Tuning a helical minibinder against a Campylobacter periplasmic protein

The starting design is a 78-residue minibinder whose two helices lie against a helical face of a periplasmic protein from Campylobacter. All structures here are computed, so read every effect on binding as a prediction rather than a measurement.

Target sequence: MKKIIFYLLSMISFAFADIYNEIENKVLQFVKNDESLYKDEDEFGFKIENKDEVAIFKIENYVDNEFKPHSDILNLKLSIINKKINKINPKSIAFDELRLNKLELQNEINKLQENRAKLKKDASGEYYKKISQWPIRQLSVV

Starting binder: MSLEEEAESLVAEITRLRAQKMALKKKYRKRVERAMKSEGGNKEKVRSIEKEADKELKPLMKKIQELTKKARKVIAEM

Modelled complex:
Amino acid sequence: MKKIIFYLLSMISFAFADIYNEIENKVLQFVKNDESLYKDEDEFGFKIENKDEVAIFKIENYVDNEFKPHSDILNLKLSIINKKINKINPKSIAFDELRLNKLELQNEINKLQENRAKLKKDASGEYYKKISQWPIRQLSVV
Amino acid sequence: MSLEEEAESLVAEITRLRAQKMALKKKYRKRVERAMKSEGGNKEKVRSIEKEADKELKPLMKKIQELTKKARKVIAEM
Repeated sequence: MKKIIFYLLSMISFAFADIYNEIENKVLQFVKNDESLYKDEDEFGFKIENKDEVAIFKIENYVDNEFKPHSDILNLKLSIINKKINKINPKSIAFDELRLNKLELQNEINKLQENRAKLKKDASGEYYKKISQWPIRQLSVV
Repeated sequence: MSLEEEAESLVAEITRLRAQKMALKKKYRKRVERAMKSEGGNKEKVRSIEKEADKELKPLMKKIQELTKKARKVIAEM
């Protein structure tokens, strides 16, 4: 196999790992540093009911927004493959290659969904860990 | 160029621009981190770096959005 192909594959694999690590770091920094997650009052001075549920909703939305651009790219690729498969002779070698590529892409999409779900869980856990350390924190229900 | 080739070209360009966006975000994050360490959390320098980052990132994000919309239209016509 040519050196150039090997280096490109290595760079692509490293870039994917870097993407997930960057998203994880950014989400955990958000949970650590965003004071709006921990306020008792909204911007109008009204007490926030179900504060923890609101904070978790904000955290989960933040995670979704960080993954969305990558999910969009994978879904565009999947749409293209589906259109191509519908136009190609199912007995051809090209058809078999597209089916394999589709399976690999679906596996990438599944991994992204798993990483997103795990990060939502981990980030929510960090939120609850942080609020449990506050001396005036009362029992939270939900 | 066929619709198929156009769609593949658009997705490749979107992918490239997202990699560029990620590299820029990493660059500016490192600059913010250095400013925090060397100047004891100088808020004005950090805010200046973040404003500079916005000037580069906003056009890039808009371009990605435009190409994504175009790619969806091209794919729909395939």

At the center, binder Ala7, Val11, Ile14, Ala71 and Ile75 cover a hydrophobic strip formed by target Ile73, Leu76 and Ile80. At one end, binder Glu4 and Glu8 form salt bridges with target Lys84; at the other, binder Arg29 pairs with target Glu22. Each new design is compared with the best so far, called the reference.

The first design changes glutamate 4 to glycine, isoleucine 14 to arginine and lysine 25 to proline. The original residues sit by target Lys84, Ile73 and Lys26, respectively. Introducing these mutations greatly decreases predicted affinity, and no reliable binding pose emerges. Glycine and proline can both destabilize a helix, while arginine brings charge to a hydrophobic contact, so any could be responsible.

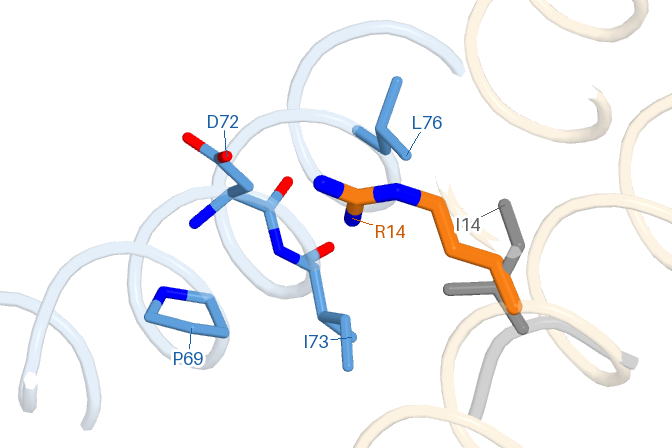
Isoleucine 14 to arginine, overlaid on the reference pose, with the old side chain gray, the new one orange and target Pro69, Asp72, Ile73 and Leu76 blue. Each close-up shows one of several predicted models, with close polar atoms joined by dashes; some don't hold up in repeat predictions, and the text doesn't count them.

Next come glutamate 8 to methionine, isoleucine 75 to threonine and methionine 78 to valine. On the target, the glutamate touches Ile80 and Lys84, the isoleucine Ser79, Ile80 and Lys83, and the methionine Lys83 and Lys87. Predicted affinity is sharply down. The binder cannot be placed with confidence, perhaps because it loses a salt bridge and hydrophobic bulk together.

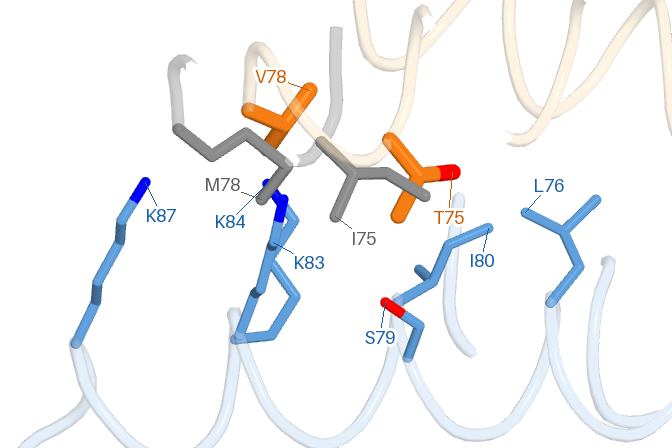
Isoleucine 75 to threonine and methionine 78 to valine, with target Ser79, Ile80, Lys83 and Lys87.

Glutamate 8 to arginine and lysine 25 to leucine replace a partner of target Lys84 and a neighbor of target Lys26. The pair greatly weakens predicted binding and leaves the pose uncertain. Repulsion between the new arginine and target Lys84 is a plausible cause.

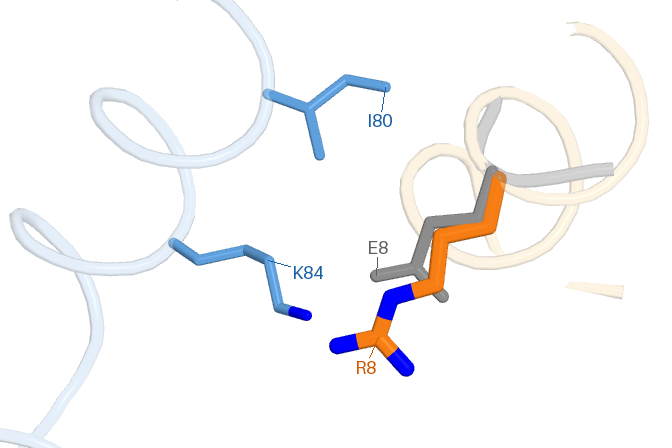
Glutamate 8 to arginine, overlaid on the reference pose beside target Ile80 and Lys84.

Another design combines glutamate 6 to glutamine, methionine 22 to isoleucine and isoleucine 64 to valine. Only the methionine has a steady target contact, with Ile19. Introducing them increases predicted affinity, and all three enter the reference. Binder Ile22 only grazes target Ile19 and the others still make no lasting contact, so the contacts do not explain the gain.

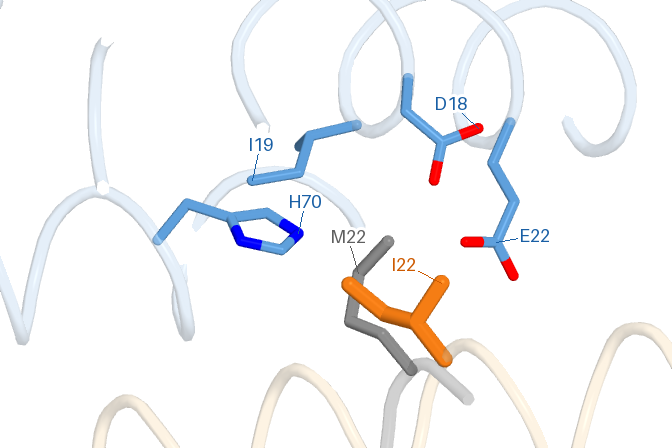
Methionine 22 to isoleucine, with target Asp18, Ile19, Glu22 and His70.

Lysine 26 to histidine alters a binder residue resting on target Glu22, and isoleucine 75 to glutamine alters one covering target Leu76, Ser79, Ile80 and Lys83. Computed affinity falls steeply, with no dependable pose. Like threonine earlier, glutamine may be too polar for the hydrophobic strip.

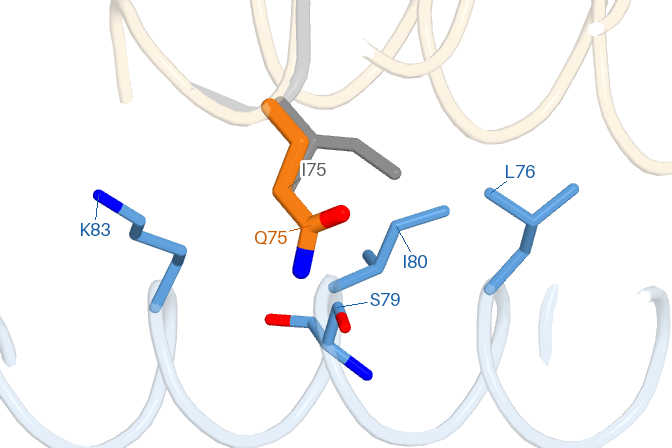
Isoleucine 75 to glutamine, overlaid on the reference pose near target Leu76, Ser79, Ile80 and Lys83.

Isoleucine 14 to methionine, isoleucine 22 to leucine and methionine 78 to asparagine alter contacts with target Ile73, Ile19, and Lys83 and Lys87, respectively. Together they greatly weaken predicted binding. The model finds no convincing arrangement; lost nonpolar packing at position 78 is one possible reason.

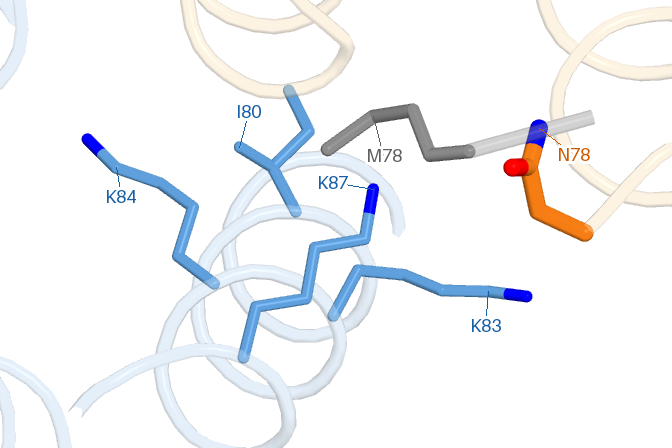
Methionine 78 to asparagine, overlaid on the reference pose near target Ile80, Lys83, Lys84 and Lys87.

The next mutations are glutamate 8 to alanine, alanine 12 to phenylalanine and lysine 26 to arginine. The old glutamate meets target Ile80 and Lys84, the alanine brushes target Leu8, and the lysine lies on target Glu22. Introducing them greatly decreases predicted affinity. Binder Phe12 reaches target Tyr7, but Ala8 only skims target Ile80, and Arg26 hardly reaches target Asp18 and Glu22. The aromatic contact apparently cannot make up for the lost salt bridge and packing.

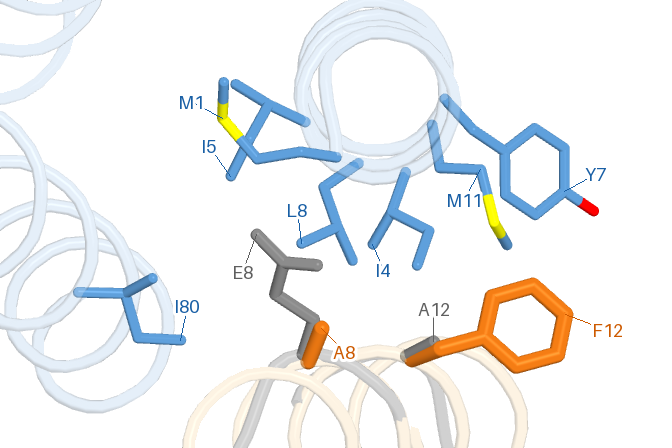
Glutamate 8 to alanine and alanine 12 to phenylalanine, with target Tyr7, Leu8 and Ile80.

Glutamate 8 to phenylalanine, isoleucine 14 to valine and arginine 29 to lysine affect the bridge to target Lys84, packing against target Ile73 and a now faint contact with target Glu22. The affinity prediction is far lower, and the pose is unresolved. Every design replacing binder Glu8 has fared badly, suggesting that its charge matters, although it never changes alone.

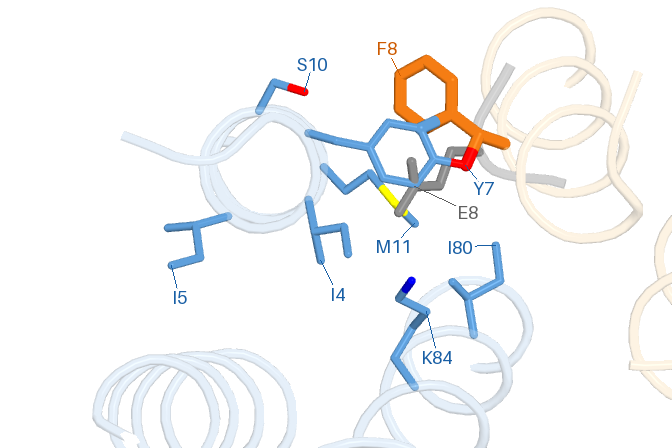
Glutamate 8 to phenylalanine, with target residues including Tyr7, Ile80 and Lys84.

Glutamate 4 to aspartate shortens a partner of target Lys84, while lysine 25 to tryptophan removes a positive charge beside target Lys26. This leaves predicted binding about the same, so the reference stays. Binder Asp4 still touches target Lys84 but bridges to Lys87, and Trp25 lies across target Glu22, Lys26 and Gln29. Added contact at this edge seems to bring little.

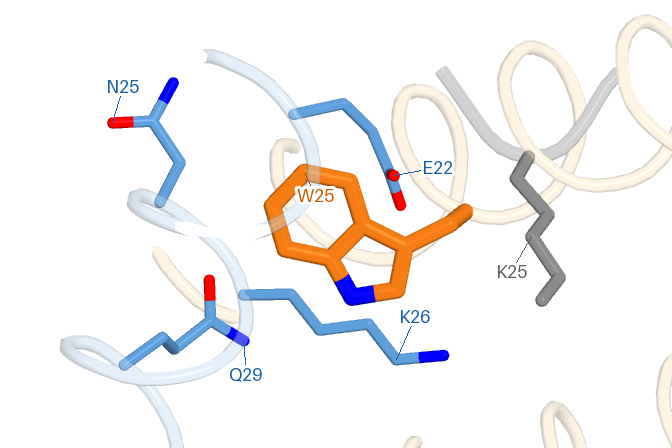
Lysine 25 to tryptophan, with target Glu22, Asn25, Lys26 and Gln29.

Glutamate 4 to phenylalanine, lysine 26 to arginine and arginine 72 to leucine replace partners of target Lys84, Glu22 and Asp72, respectively. Introducing them decreases predicted affinity. Binder Phe4 meets target Ile80, Lys83 and Lys84, Arg26 pairs with target Glu22, and Leu72 touches target Leu76, which binder Ala71 no longer does. The two salt bridges given up may outweigh these additions.

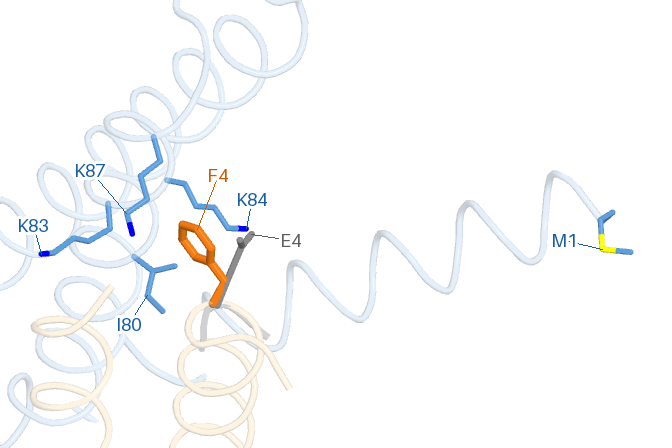
Glutamate 4 to phenylalanine, with target Ile80, Lys83, Lys84 and Lys87.

Alanine 7 to lysine and alanine 12 to glycine change small residues that sit against target Ile80 and lightly touch target Leu8. Expected affinity drops sharply, and no trustworthy pose remains. Lysine may crowd a snug hydrophobic spot, and glycine may loosen the helix.

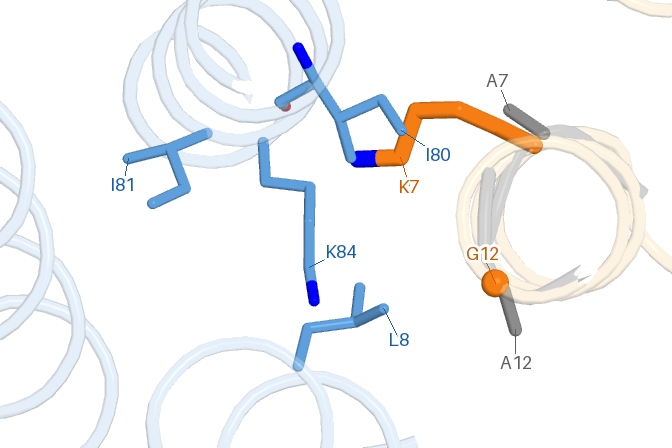
Alanine 7 to lysine and alanine 12 to glycine, overlaid on the reference pose with target Leu8, Ile80, Ile81 and Lys84.

Isoleucine 14 to alanine trims a residue on target Ile73, and lysine 25 to glutamate reverses the charge beside target Lys26. The pair strengthens predicted binding and joins the reference. Binder Ala14 keeps its contact, while Glu25 bridges to target Lys26 despite lying near target Glu66. Binder Ile22 and Arg29 also gain contacts with target Asp18 and Asn25. Charge pairing could help, or the smaller alanine could let the helix settle better.

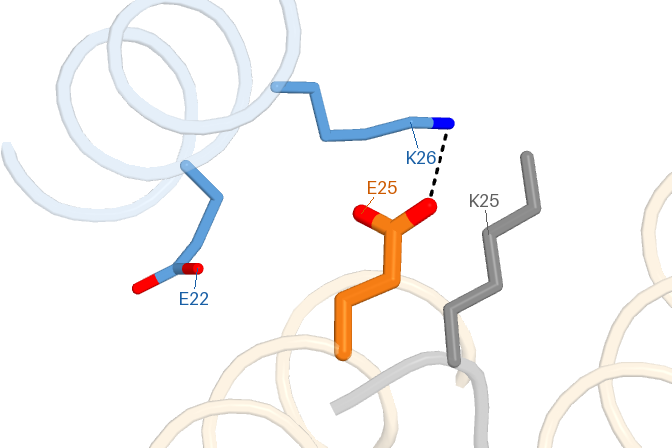
Lysine 25 to glutamate, with target Glu22 and Lys26.

Arginine 18 to tyrosine, lysine 21 to tyrosine and lysine 27 to glutamate follow. Binder Arg18 touches target Ile73, Lys21 sits near the like charge of target Lys26, and Lys27 has no steady target partner. Introducing them increases predicted affinity, and all three are carried forward. Binder Tyr18 nestles among target Ile19, Pro69, His70 and Ile73, Tyr21 hydrogen-bonds to target Lys26, and Glu27 stays out of the interface. Broader packing and relief of repulsion are both plausible contributors.

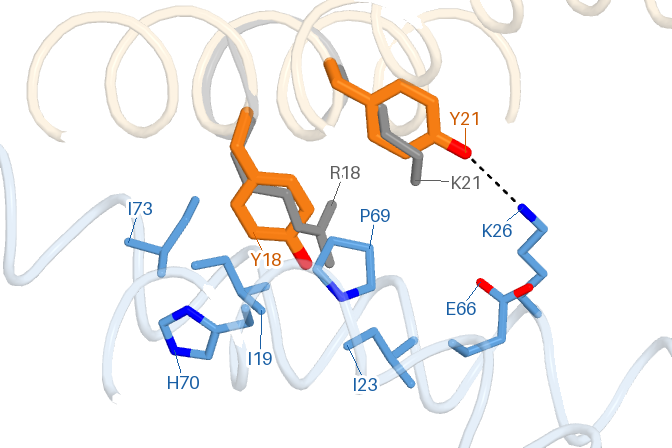
Arginine 18 to tyrosine and lysine 21 to tyrosine, with target Ile19, Lys26, Pro69, His70 and Ile73.

Glutamate 4 to methionine, isoleucine 22 to valine and glutamate 25 to lysine remove bridges to target Lys84 and Lys26 and shrink a residue on target Asp18, Ile19 and Glu22. Predicted affinity is roughly flat, and the reference stands. Binder Met4 lies against target Lys83 and Lys84, Val22 retains target Asp18 and Ile19, and Lys25 meets target Glu22 and Lys26, while binder Tyr21 loses its hydrogen bond. Those polar links therefore look dispensable here, which cautions against crediting the earlier gain to Glu25 alone.

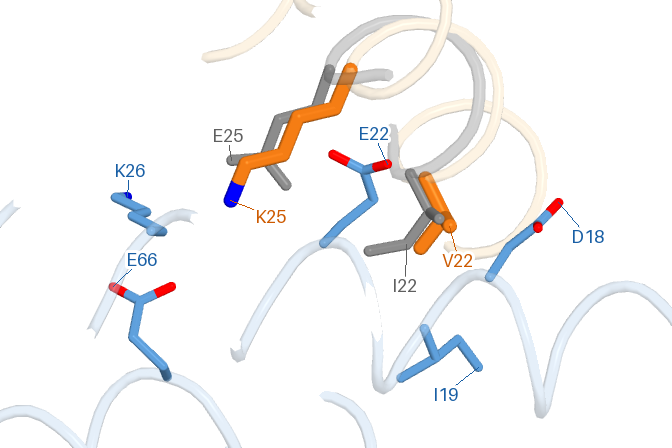
Isoleucine 22 to valine and glutamate 25 to lysine, with target Asp18, Ile19, Glu22 and Lys26.

Glutamate 25 to leucine, valine 64 to isoleucine and isoleucine 75 to phenylalanine alter the bridge to target Lys26, a glancing contact with target Ile73, and packing over target Leu76, Ser79 and Ile80. They leave predicted binding essentially unchanged and are not kept. Binder Leu25 rests on target Glu22 and Lys26, Ile64 has no stable contact, and Phe75 covers target Ser79, Ile80 and Lys83, though binder Ala7 loses its contact. Position 75 appears to accept another large hydrophobic residue.

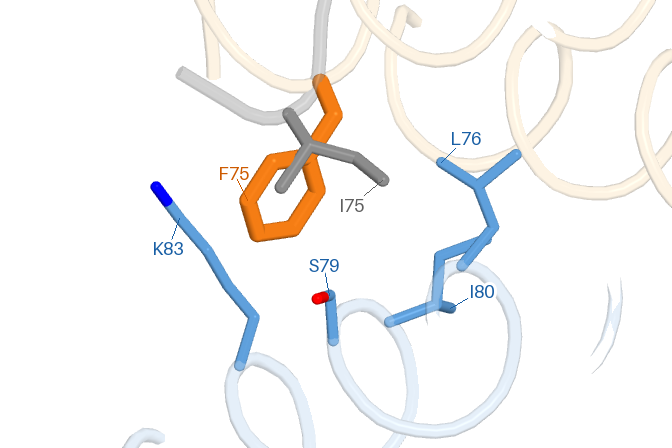
Isoleucine 75 to phenylalanine, with target Leu76, Ser79, Ile80 and Lys83.

Alanine 35 to valine changes a residue outside the interface, and threonine 68 to isoleucine changes one touching target Leu76. Introducing them leaves predicted affinity about the same, so neither is retained. Binder Ile68 spreads over target Asp72, Ile73 and Leu76, another case of extra contact without evident benefit.

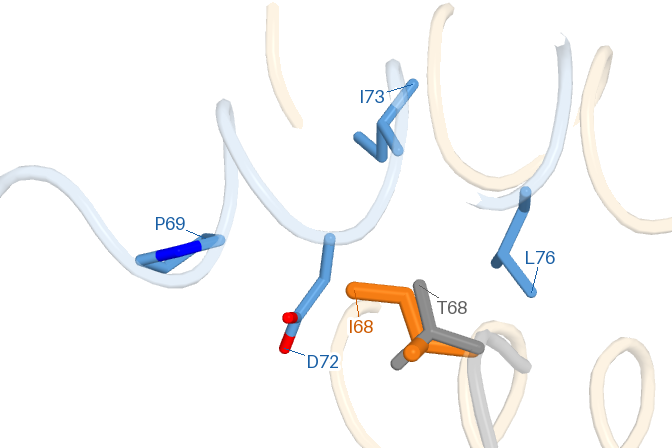
Threonine 68 to isoleucine, with target Pro69, Asp72, Ile73 and Leu76.

The best design overall carries Gln6, Ala14, Tyr18, Tyr21, Ile22, Glu25, Glu27 and Val64. It is predicted to bind far better than the start, with a confidently modeled interface.

Final binder: MSLEEQAESLVAEATRLYAQYIALEKEYRKRVERAMKSEGGNKEKVRSIEKEADKELKPLMKKVQELTKKARKVIAEM

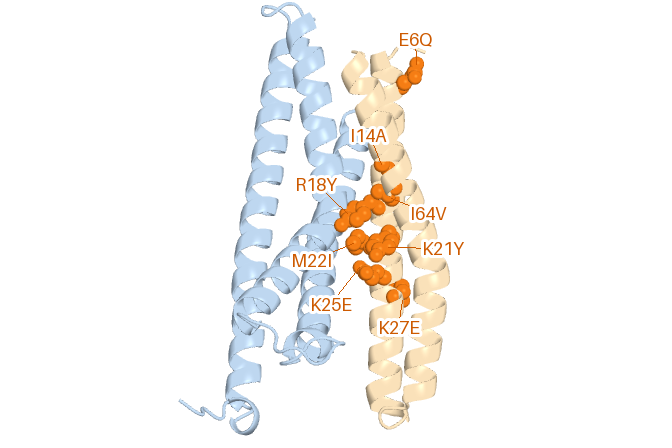
The final complex, with the target pale blue, the binder pale orange and side chains that differ from the start as orange spheres.

Against this target, the predictions favor nonpolar cover over its Ile73, Leu76 and Ile80: small residues at binder positions 7 and 14, the valine at 11, which was never varied, and a large hydrophobic residue at 75. At one end they favor binder Glu8 facing target Lys84, with Met78 against target Lys83. At the other they favor binder Tyr18 between target Ile19 and His70, Tyr21 beside target Lys26, and a branched residue such as isoleucine or valine at 22. Binder positions 4, 25 and 68 are more permissive.

The predictions argue against replacing binder Glu8, putting polar or charged residues on the hydrophobic strip, and placing glycine or proline in the first helix. Because the mutations always come in groups, each of these preferences is an inference.